# Side-chain swaps in a nanobody against maleylpyruvate isomerase

The target, a bacterial maleylpyruvate isomerase: MSTLYSYFRSSAAYRVRIALNLKGLAYETVPVHLVRDGGEQRKPAYRALNVNGLVPTFVEDGVNLHQSLAIIEYLEEIHPTPALLPADPVARAQVRALALDIAADIHPIDNLRVLRYLKHDLGVTDAQKDAWYVHWVMEGFTSLEARLAAQSSPGRFTFGDTPTLADCCLVPQVYNANRFRVDMTPFPRIAAVTAHCLTLDAFRRAAPEAQPDAE

The starting binder, a nanobody (VHH): QLQLVESGGGLVQAGGSLRLSCTASGFTILMGWFRQGPGKEREFVASILTLLGITYYADSVKGRFTISRDNAKNTLYLQMNSLKSEDTAVYYCAATWSSEGFSPLALSFFDYWGKGTRVTVSS

Folding the sequences together gives this model.
Amino acid sequence: MSTLYSYFRSSAAYRVRIALNLKGLAYETVPVHLVRDGGEQRKPAYRALNVNGLVPTFVEDGVNLHQSLAIIEYLEEIHPTPALLPADPVARAQVRALALDIAADIHPIDNLRVLRYLKHDLGVTDAQKDAWYVHWVMEGFTSLEARLAAQSSPGRFTFGDTPTLADCCLVPQVYNANRFRVDMTPFPRIAAVTAHCLTLDAFRRAAPEAQPDAE
Amino acid sequence: QLQLVESGGGLVQAGGSLRLSCTASGFTILMGWFRQGPGKEREFVASILTLLGITYYADSVKGRFTISRDNAKNTLYLQMNSLKSEDTAVYYCAATWSSEGFSPLALSFFDYWGKGTRVTVSS
Repeated sequence: MSTLYSYFRSSAAYRVRIALNLKGLAYETVPVHLVRDGGEQRKPAYRALNVNGLVPTFVEDGVNLHQSLAIIEYLEEIHPTPALLPADPVARAQVRALALDIAADIHPIDNLRVLRYLKHDLGVTDAQKDAWYVHWVMEGFTSLEARLAAQSSPGRFTFGDTPTLADCCLVPQVYNANRFRVDMTPFPRIAAVTAHCLTLDAFRRAAPEAQPDAE
Repeated sequence: QLQLVESGGGLVQAGGSLRLSCTASGFTILMGWFRQGPGKEREFVASILTLLGITYYADSVKGRFTISRDNAKNTLYLQMNSLKSEDTAVYYCAATWSSEGFSPLALSFFDYWGKGTRVTVSS
């Protein structure tokens, strides 16, 4: 029995939902609301589960894992087929780098807790907070678009013609960016890859609006 | 056999507003609105990538028209504000399931079309 502690709009939780669905793995969702009552992730009960106070947390057969990418790598090792990483070591490194460009460089700067700190502790306006978000997503997507455009043999997904770890990171970031009304017209490769991902039921079932805690 | 049914067209005074609706009978990747004015070619108005809500607009309608979608009702909307006589046209709902050659502004990318709804903007 696998359990995912998740908030439907969390980009990191969304990544794990996609990966679980792509591998055909059933799981139970336990909602963790990141906004109500100051955020359930901040409460002692959740911190006993994950001291970082972040979603997702993945629990399976006494194993407790945090960090969306680590969870997906674990799933890749335990359930290697269908693969989310290519076999070739250079290709594996390139897929991981694409995933990290999102998960390590874009998402953390624009995460809910950074935005809350800007607004509540540093006193920025809503307009300044939104400008911060848009600036860093645009910087990150510009670099990512250039990398995808430079591929000698572009495929349907971020890397080749099968979904990978990088697609698991990309689609949630695009979802989040659209909620902030980021203009995607400069990013045709990112948009095309996103459209390809949505032809797969695994990506559609993982969408925030399809989750039991959707509002 | 995807079917698209438009509604909401009519006669409106310049400066007025109308809201067009289009109900799709199944899942689509991209939905959009095109229009054909008297003696003109069918032209792009707006499109939306379903589920994620990425939107595209023709320059002539930016700031006046808003495309949106109700995923639960599988219904596409076009909110048209500040209407001008130049907006007089038959408005067509369009959709595609395919992501091959993703071209969200291009008429040729859309495989399925409604019968259209007429919008007349009087001066």

Residues are numbered sequentially along each chain, not by an antibody scheme. Every structure and outcome here was computed, not measured in an assay.

The site was largely helical. Target residues A191, A192, A195, H196, L198 and T199 formed a mostly nonpolar face, covered by binder I29 in CDR1, L49 in CDR2, and S99 and F102 in CDR3. Alongside, binder L52 reached target V174 and Y175. Binder F27 and L51 rested on target R204, binder I54 met target M184, and binder E100 paired with target R156.

Each variant was made from the running best and compared with it.

## F102R

Binder F102, which covered target A191, A192 and A195, became arginine. The calculation strongly disfavored this swap and found no reliable placement for the binder. Alanine methyl groups offer a charge no partner, so arginine probably made a poor substitute for the nonpolar ring.

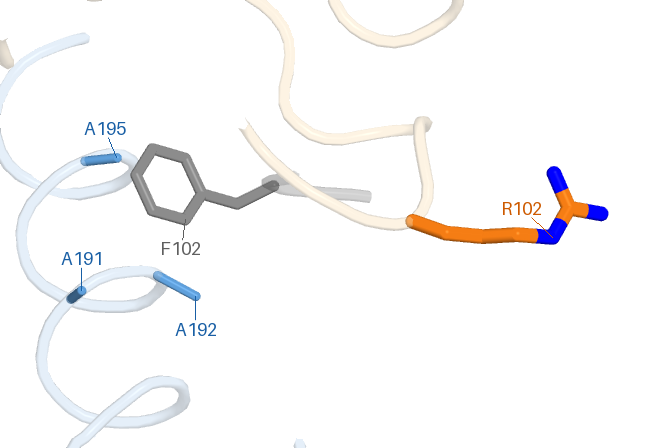
F102R laid onto the earlier design's pose near target A191, A192 and A195, with the old side chain gray, the new one orange and target residues blue. Each close-up shows one of several predicted models, with close polar atoms joined by dashes; the text follows the consensus of the predictions, so the two can differ.

## F102I

The same ring over the target's alanines was swapped for isoleucine. Predicted binding was greatly reduced, and the pose was again uncertain. Hydrophobicity alone seemed insufficient: a short, branched side chain may not span the patch as a flat ring does.

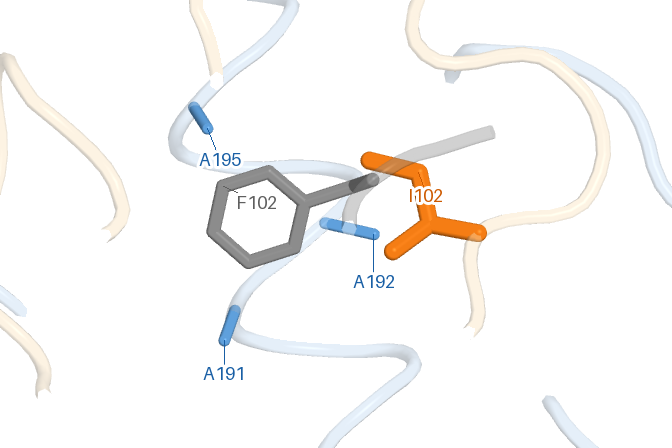
F102I beside target A191, A192 and A195.

## L52F

Binder L52 touched target V174, Y175 and L198 and made a backbone hydrogen bond to target N178. With phenylalanine there, predicted affinity increased, and this variant became the running best. The ring kept those interactions and also reached target Y14, V171 and T194, suggesting that it filled a pocket leucine had left partly empty.

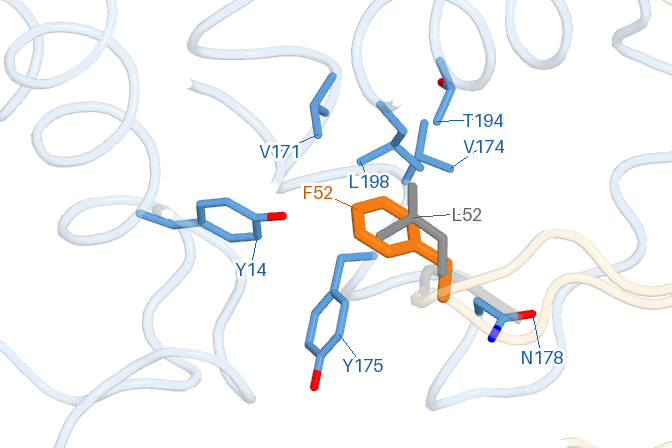
L52F among target Y14, V171, V174, Y175, N178, T194 and L198.

## Y56Q

Glutamine replaced binder Y56, which sat at the end of CDR2 and only grazed target T185 and A191. The swap was predicted to be highly deleterious, and no convincing complex emerged. Such light contacts did not explain the loss, though the ring may have supported neighboring binder side chains.

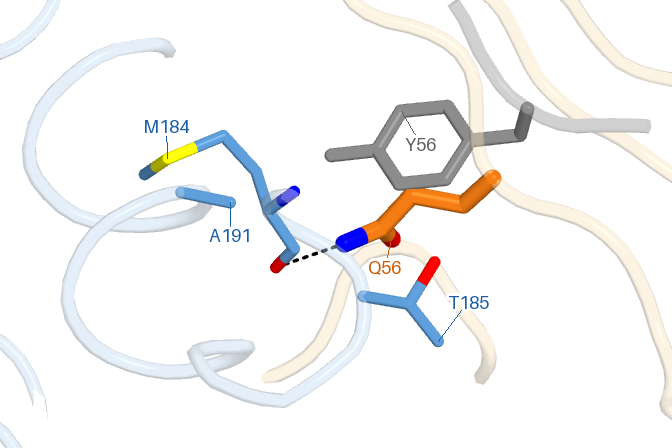
Y56Q near target M184, T185 and A191.

## I29P

Binder I29, lying against target A195, L198 and T199, became proline. Predicted affinity decreased sharply. Proline retained only target L198, and binder S99 lost its hold on target A195 and H196, although binder L51 and Y56 picked up contacts. Proline's constrained backbone may have reshaped CDR1 and shifted the binder on the helix.

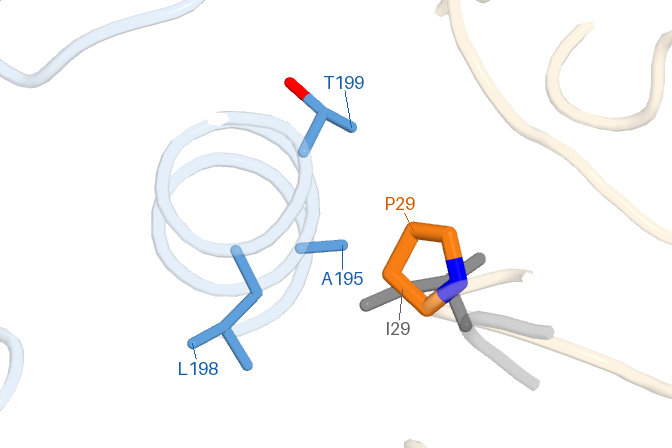
I29P beside target A195, L198 and T199.

## G101D and F102Y

Binder G101, which had no consistent target partner, became aspartate, while F102, on the target's alanine patch, became tyrosine. The pair was strongly disfavored by the calculation, leaving the binding geometry unresolved. Lost glycine flexibility, the added charge or a hydroxyl on a nonpolar surface could each have been responsible.

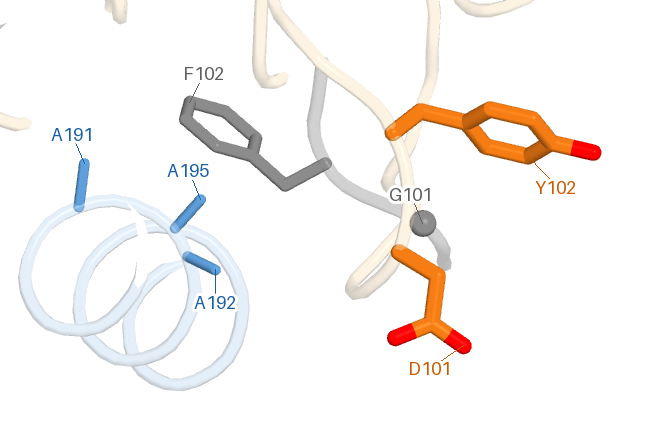
G101D and F102Y laid onto the earlier design's pose, with target A191, A192 and A195.

## F52W and G53L

Tryptophan replaced binder F52 in the pocket around target V171 and Y175, and leucine replaced binder G53, which brushed target N178. Together they were predicted to be very harmful. The binder could not be placed with confidence. The larger ring may have overfilled the pocket, or the loop may have needed glycine to turn.

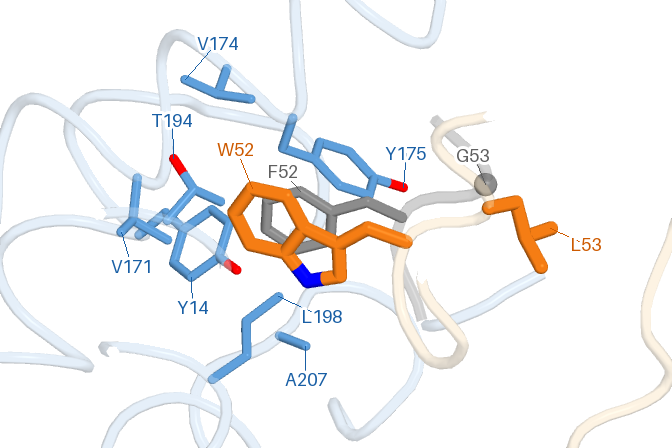
F52W and G53L with target Y14, V171, V174, Y175, T194, L198 and A207.

## F52Y

Binder F52, which reached as far as target Y14 and V171, was changed alone to tyrosine. Predicted binding was much reduced, with no dependable pose. Only a hydroxyl had been added, so the pocket probably accommodated its length or polarity poorly.

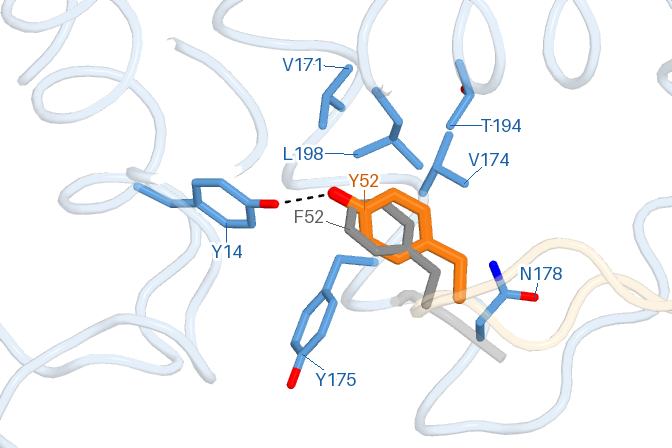
F52Y among target Y14, V171, V174, Y175, N178, T194 and L198.

## F27Y

In CDR1, binder F27 rested against target R204. Swapping it for tyrosine was predicted to be strongly deleterious. The new ring still lay against the same arginine, so the contacts left this result unexplained.

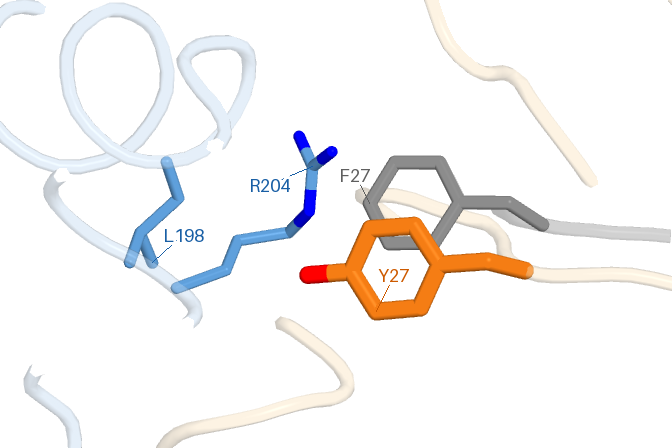
F27Y beside target L198 and R204.

## I29L and W97N

Binder I29, on target A195, L198 and T199, became leucine, and binder W97 in CDR3, which skimmed target T199, became asparagine. Predicted binding was improved, and both swaps entered the running best.

Each new residue kept its predecessor's contacts, while binder L51 gained one with target L198. Leucine's different branching may have suited the helix, or removing a bulky tryptophan may have let the loops settle. Neither swap could be credited separately.

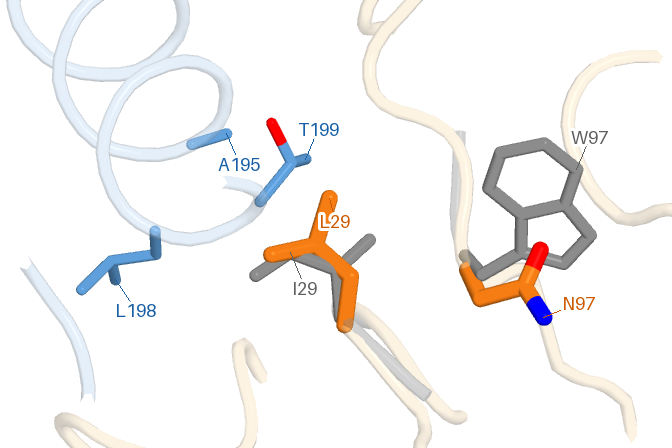
I29L and W97N near target A195, L198 and T199.

## F102W

Binder F102, over target A191, A192 and A195, was enlarged to tryptophan. The swap was predicted to be neutral and was not carried forward. Tryptophan covered the same alanines. Set beside the arginine and isoleucine variants, this suggested that the patch favored a broad aromatic face but offered nothing for extra size.

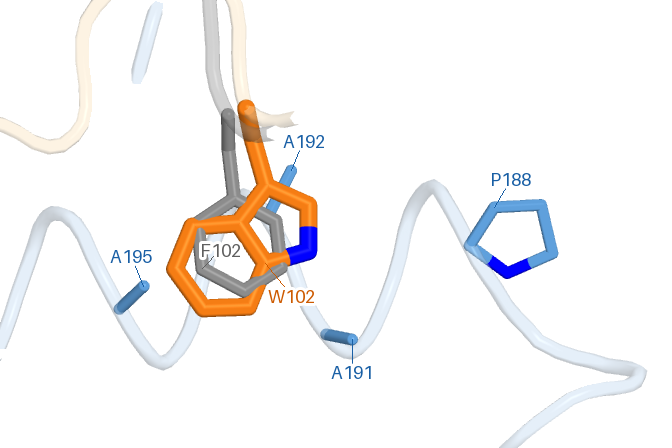
F102W beside target P188, A191, A192 and A195.

## S99A

Binder S99 touched target A195 and H196 and hydrogen-bonded to that histidine. Replacing it with alanine was favored by the calculation, giving a new running best.

Alanine kept both neighbors, with a backbone hydrogen bond to target H196. Binder T50 took over from L51 against target L198, and binder Y56 settled onto target T185. The serine hydroxyl was apparently dispensable, and a smaller side chain may have seated the loop more snugly.

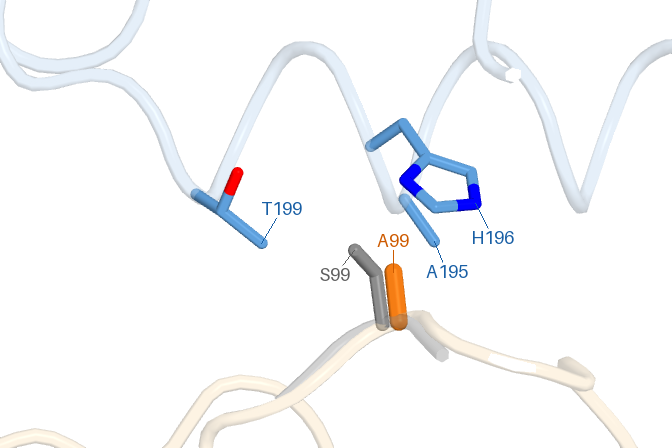
S99A near target A195, H196 and T199.

## L49W

Tryptophan replaced binder L49, which contacted target A195 and L198. Predicted binding was essentially unchanged, so leucine stayed. The larger ring added target A191 and T194, but binder T50 and Y56 lost their contacts with target L198 and T185, respectively. The gains and losses may have cancelled.

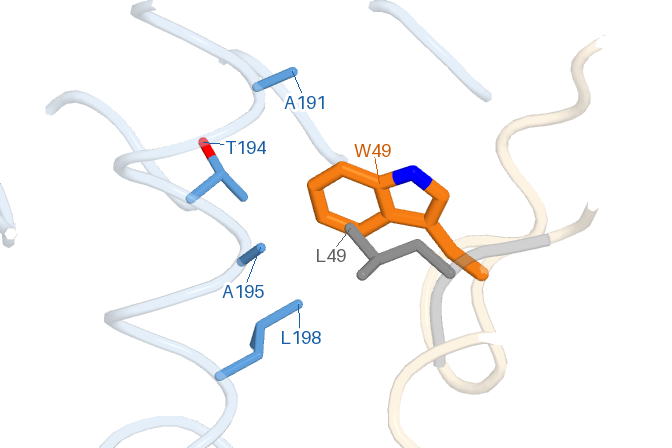
L49W beside target A191, T194, A195 and L198.

## E100F

Binder E100 in CDR3 formed a salt bridge with target R156. With phenylalanine in its place, predicted affinity decreased. The ring made only glancing contact with target H196, so the swap probably gave up a useful charge pair for very little packing.

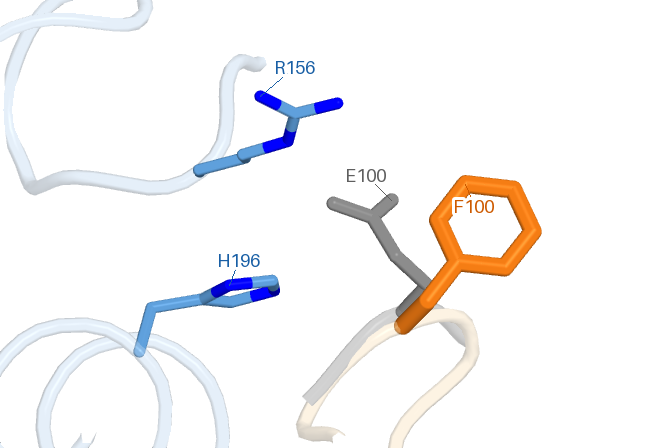
E100F with target R156 and H196.

## A99N

Binder A99, against target A195 and H196, became asparagine. This was predicted to be very harmful. Asparagine kept both neighbors and hydrogen-bonded to target H196 and the backbone of target A192. However, binder T50 and Y56 lost their packing, and binder L51 returned to target L198, reversing the shifts seen with S99A. The hydrogen bonds probably did not repay the cost of fitting a larger, polar group here.

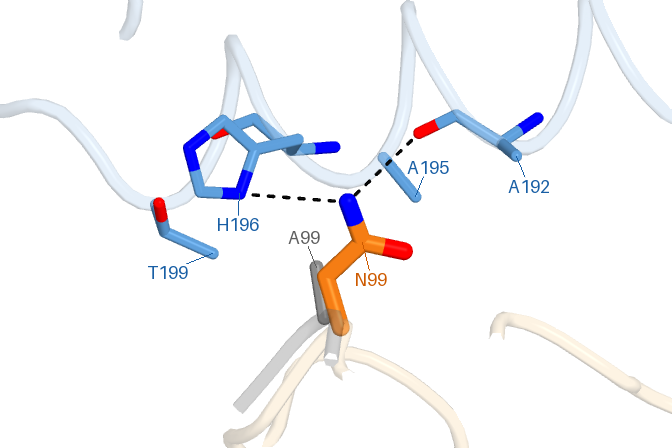
A99N near target A192, A195, H196 and T199.

## L29I and Y56S

Binder L29, on target A195, L198 and T199, reverted to isoleucine, while binder Y56, on target T185, became serine. Predicted binding was greatly reduced. Isoleucine missed target A195, serine had no lasting target contact, and binder L51 replaced T50 against target L198. Either swap could have contributed, although the earlier Y56Q result made loss of the ring a plausible cause.

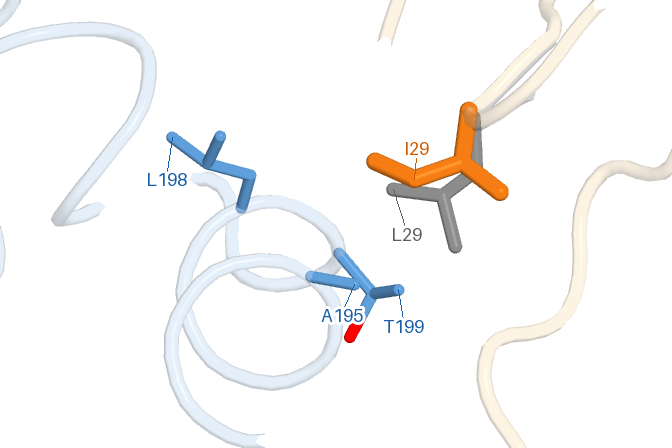
L29I beside target A195, L198 and T199.

## F52Y on the I29L, W97N and S99A background

Binder F52, still in the pocket bounded by target Y14, V174 and L198, was again swapped for tyrosine. The calculation disfavored it, though less severely than before.

This time a pose was resolved. Tyrosine hydrogen-bonded to target Y14 but lost target V174, which binder I54 picked up, and binder G53 gained a backbone hydrogen bond to target N178. Even with a partner, the hydroxyl seemed to cost more than it returned.

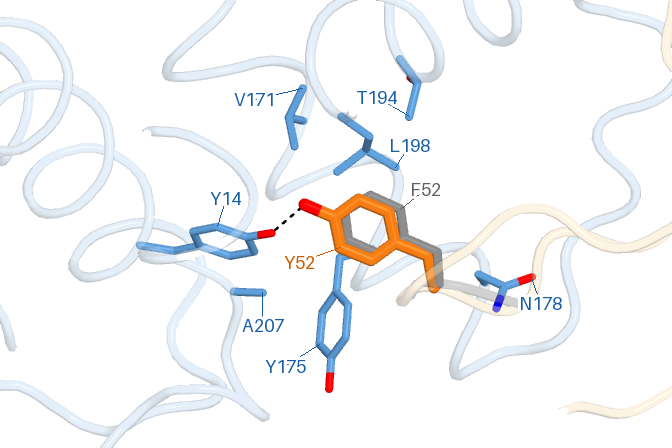
F52Y among target Y14, V171, Y175, N178, T194, L198 and A207.

## Y56H

Histidine replaced binder Y56, which lay against target T185. Predicted affinity decreased steeply. The smaller, more polar ring made no persistent contact with the target. As the glutamine and serine variants also suggested, this position may have needed tyrosine's size, either to reach the target or to brace the binder.

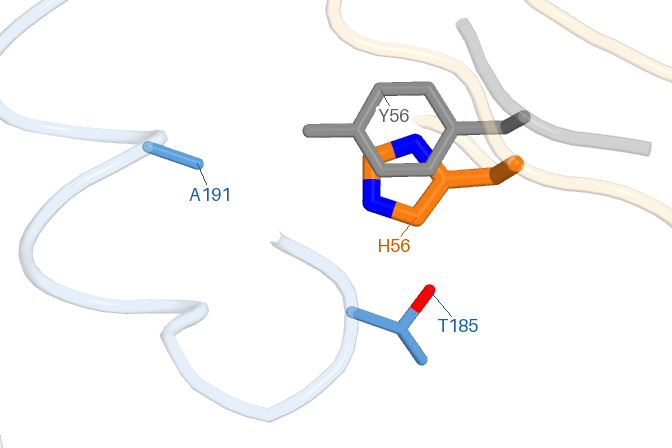
Y56H near target T185 and A191.

## The overall best: I29L, L52F, W97N and S99A

The running best at the end of the series: QLQLVESGGGLVQAGGSLRLSCTASGFTLLMGWFRQGPGKEREFVASILTLFGITYYADSVKGRFTISRDNAKNTLYLQMNSLKSEDTAVYYCAATNSAEGFSPLALSFFDYWGKGTRVTVSS

Its predicted binding was greatly improved over the start, and its interface was modelled with confidence.

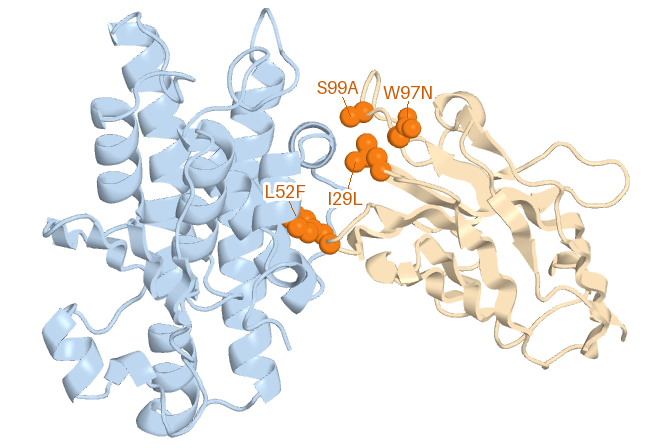
The whole final complex, with the target pale blue, the binder pale orange and the side chains that differ from the start as orange spheres.

## What this target wants from a binder

The predictions favored closely fitted nonpolar side chains around the target helix bearing A195 and L198. At binder position 52, phenylalanine suited the pocket by target Y14, V171 and Y175 better than leucine or tyrosine. At binder position 102, phenylalanine or tryptophan suited the alanine patch, while arginine and isoleucine fared far worse.

Elsewhere on the binder, the calculation favored a small alanine at 99, tyrosine at 56, phenylalanine at 27 against target R204, and glutamate at 100 opposite target R156. Leucine at 29 was favored together with asparagine at 97, and position 49 accepted leucine or tryptophan.

The predictions argued against proline at binder position 29, added hydroxyls at 27 and 52, smaller polar residues at 56, and giving up the salt bridge. Extra hydrogen bonds were a poor guide: asparagine at 99 and tyrosine at 52 both added them, and both lowered predicted affinity.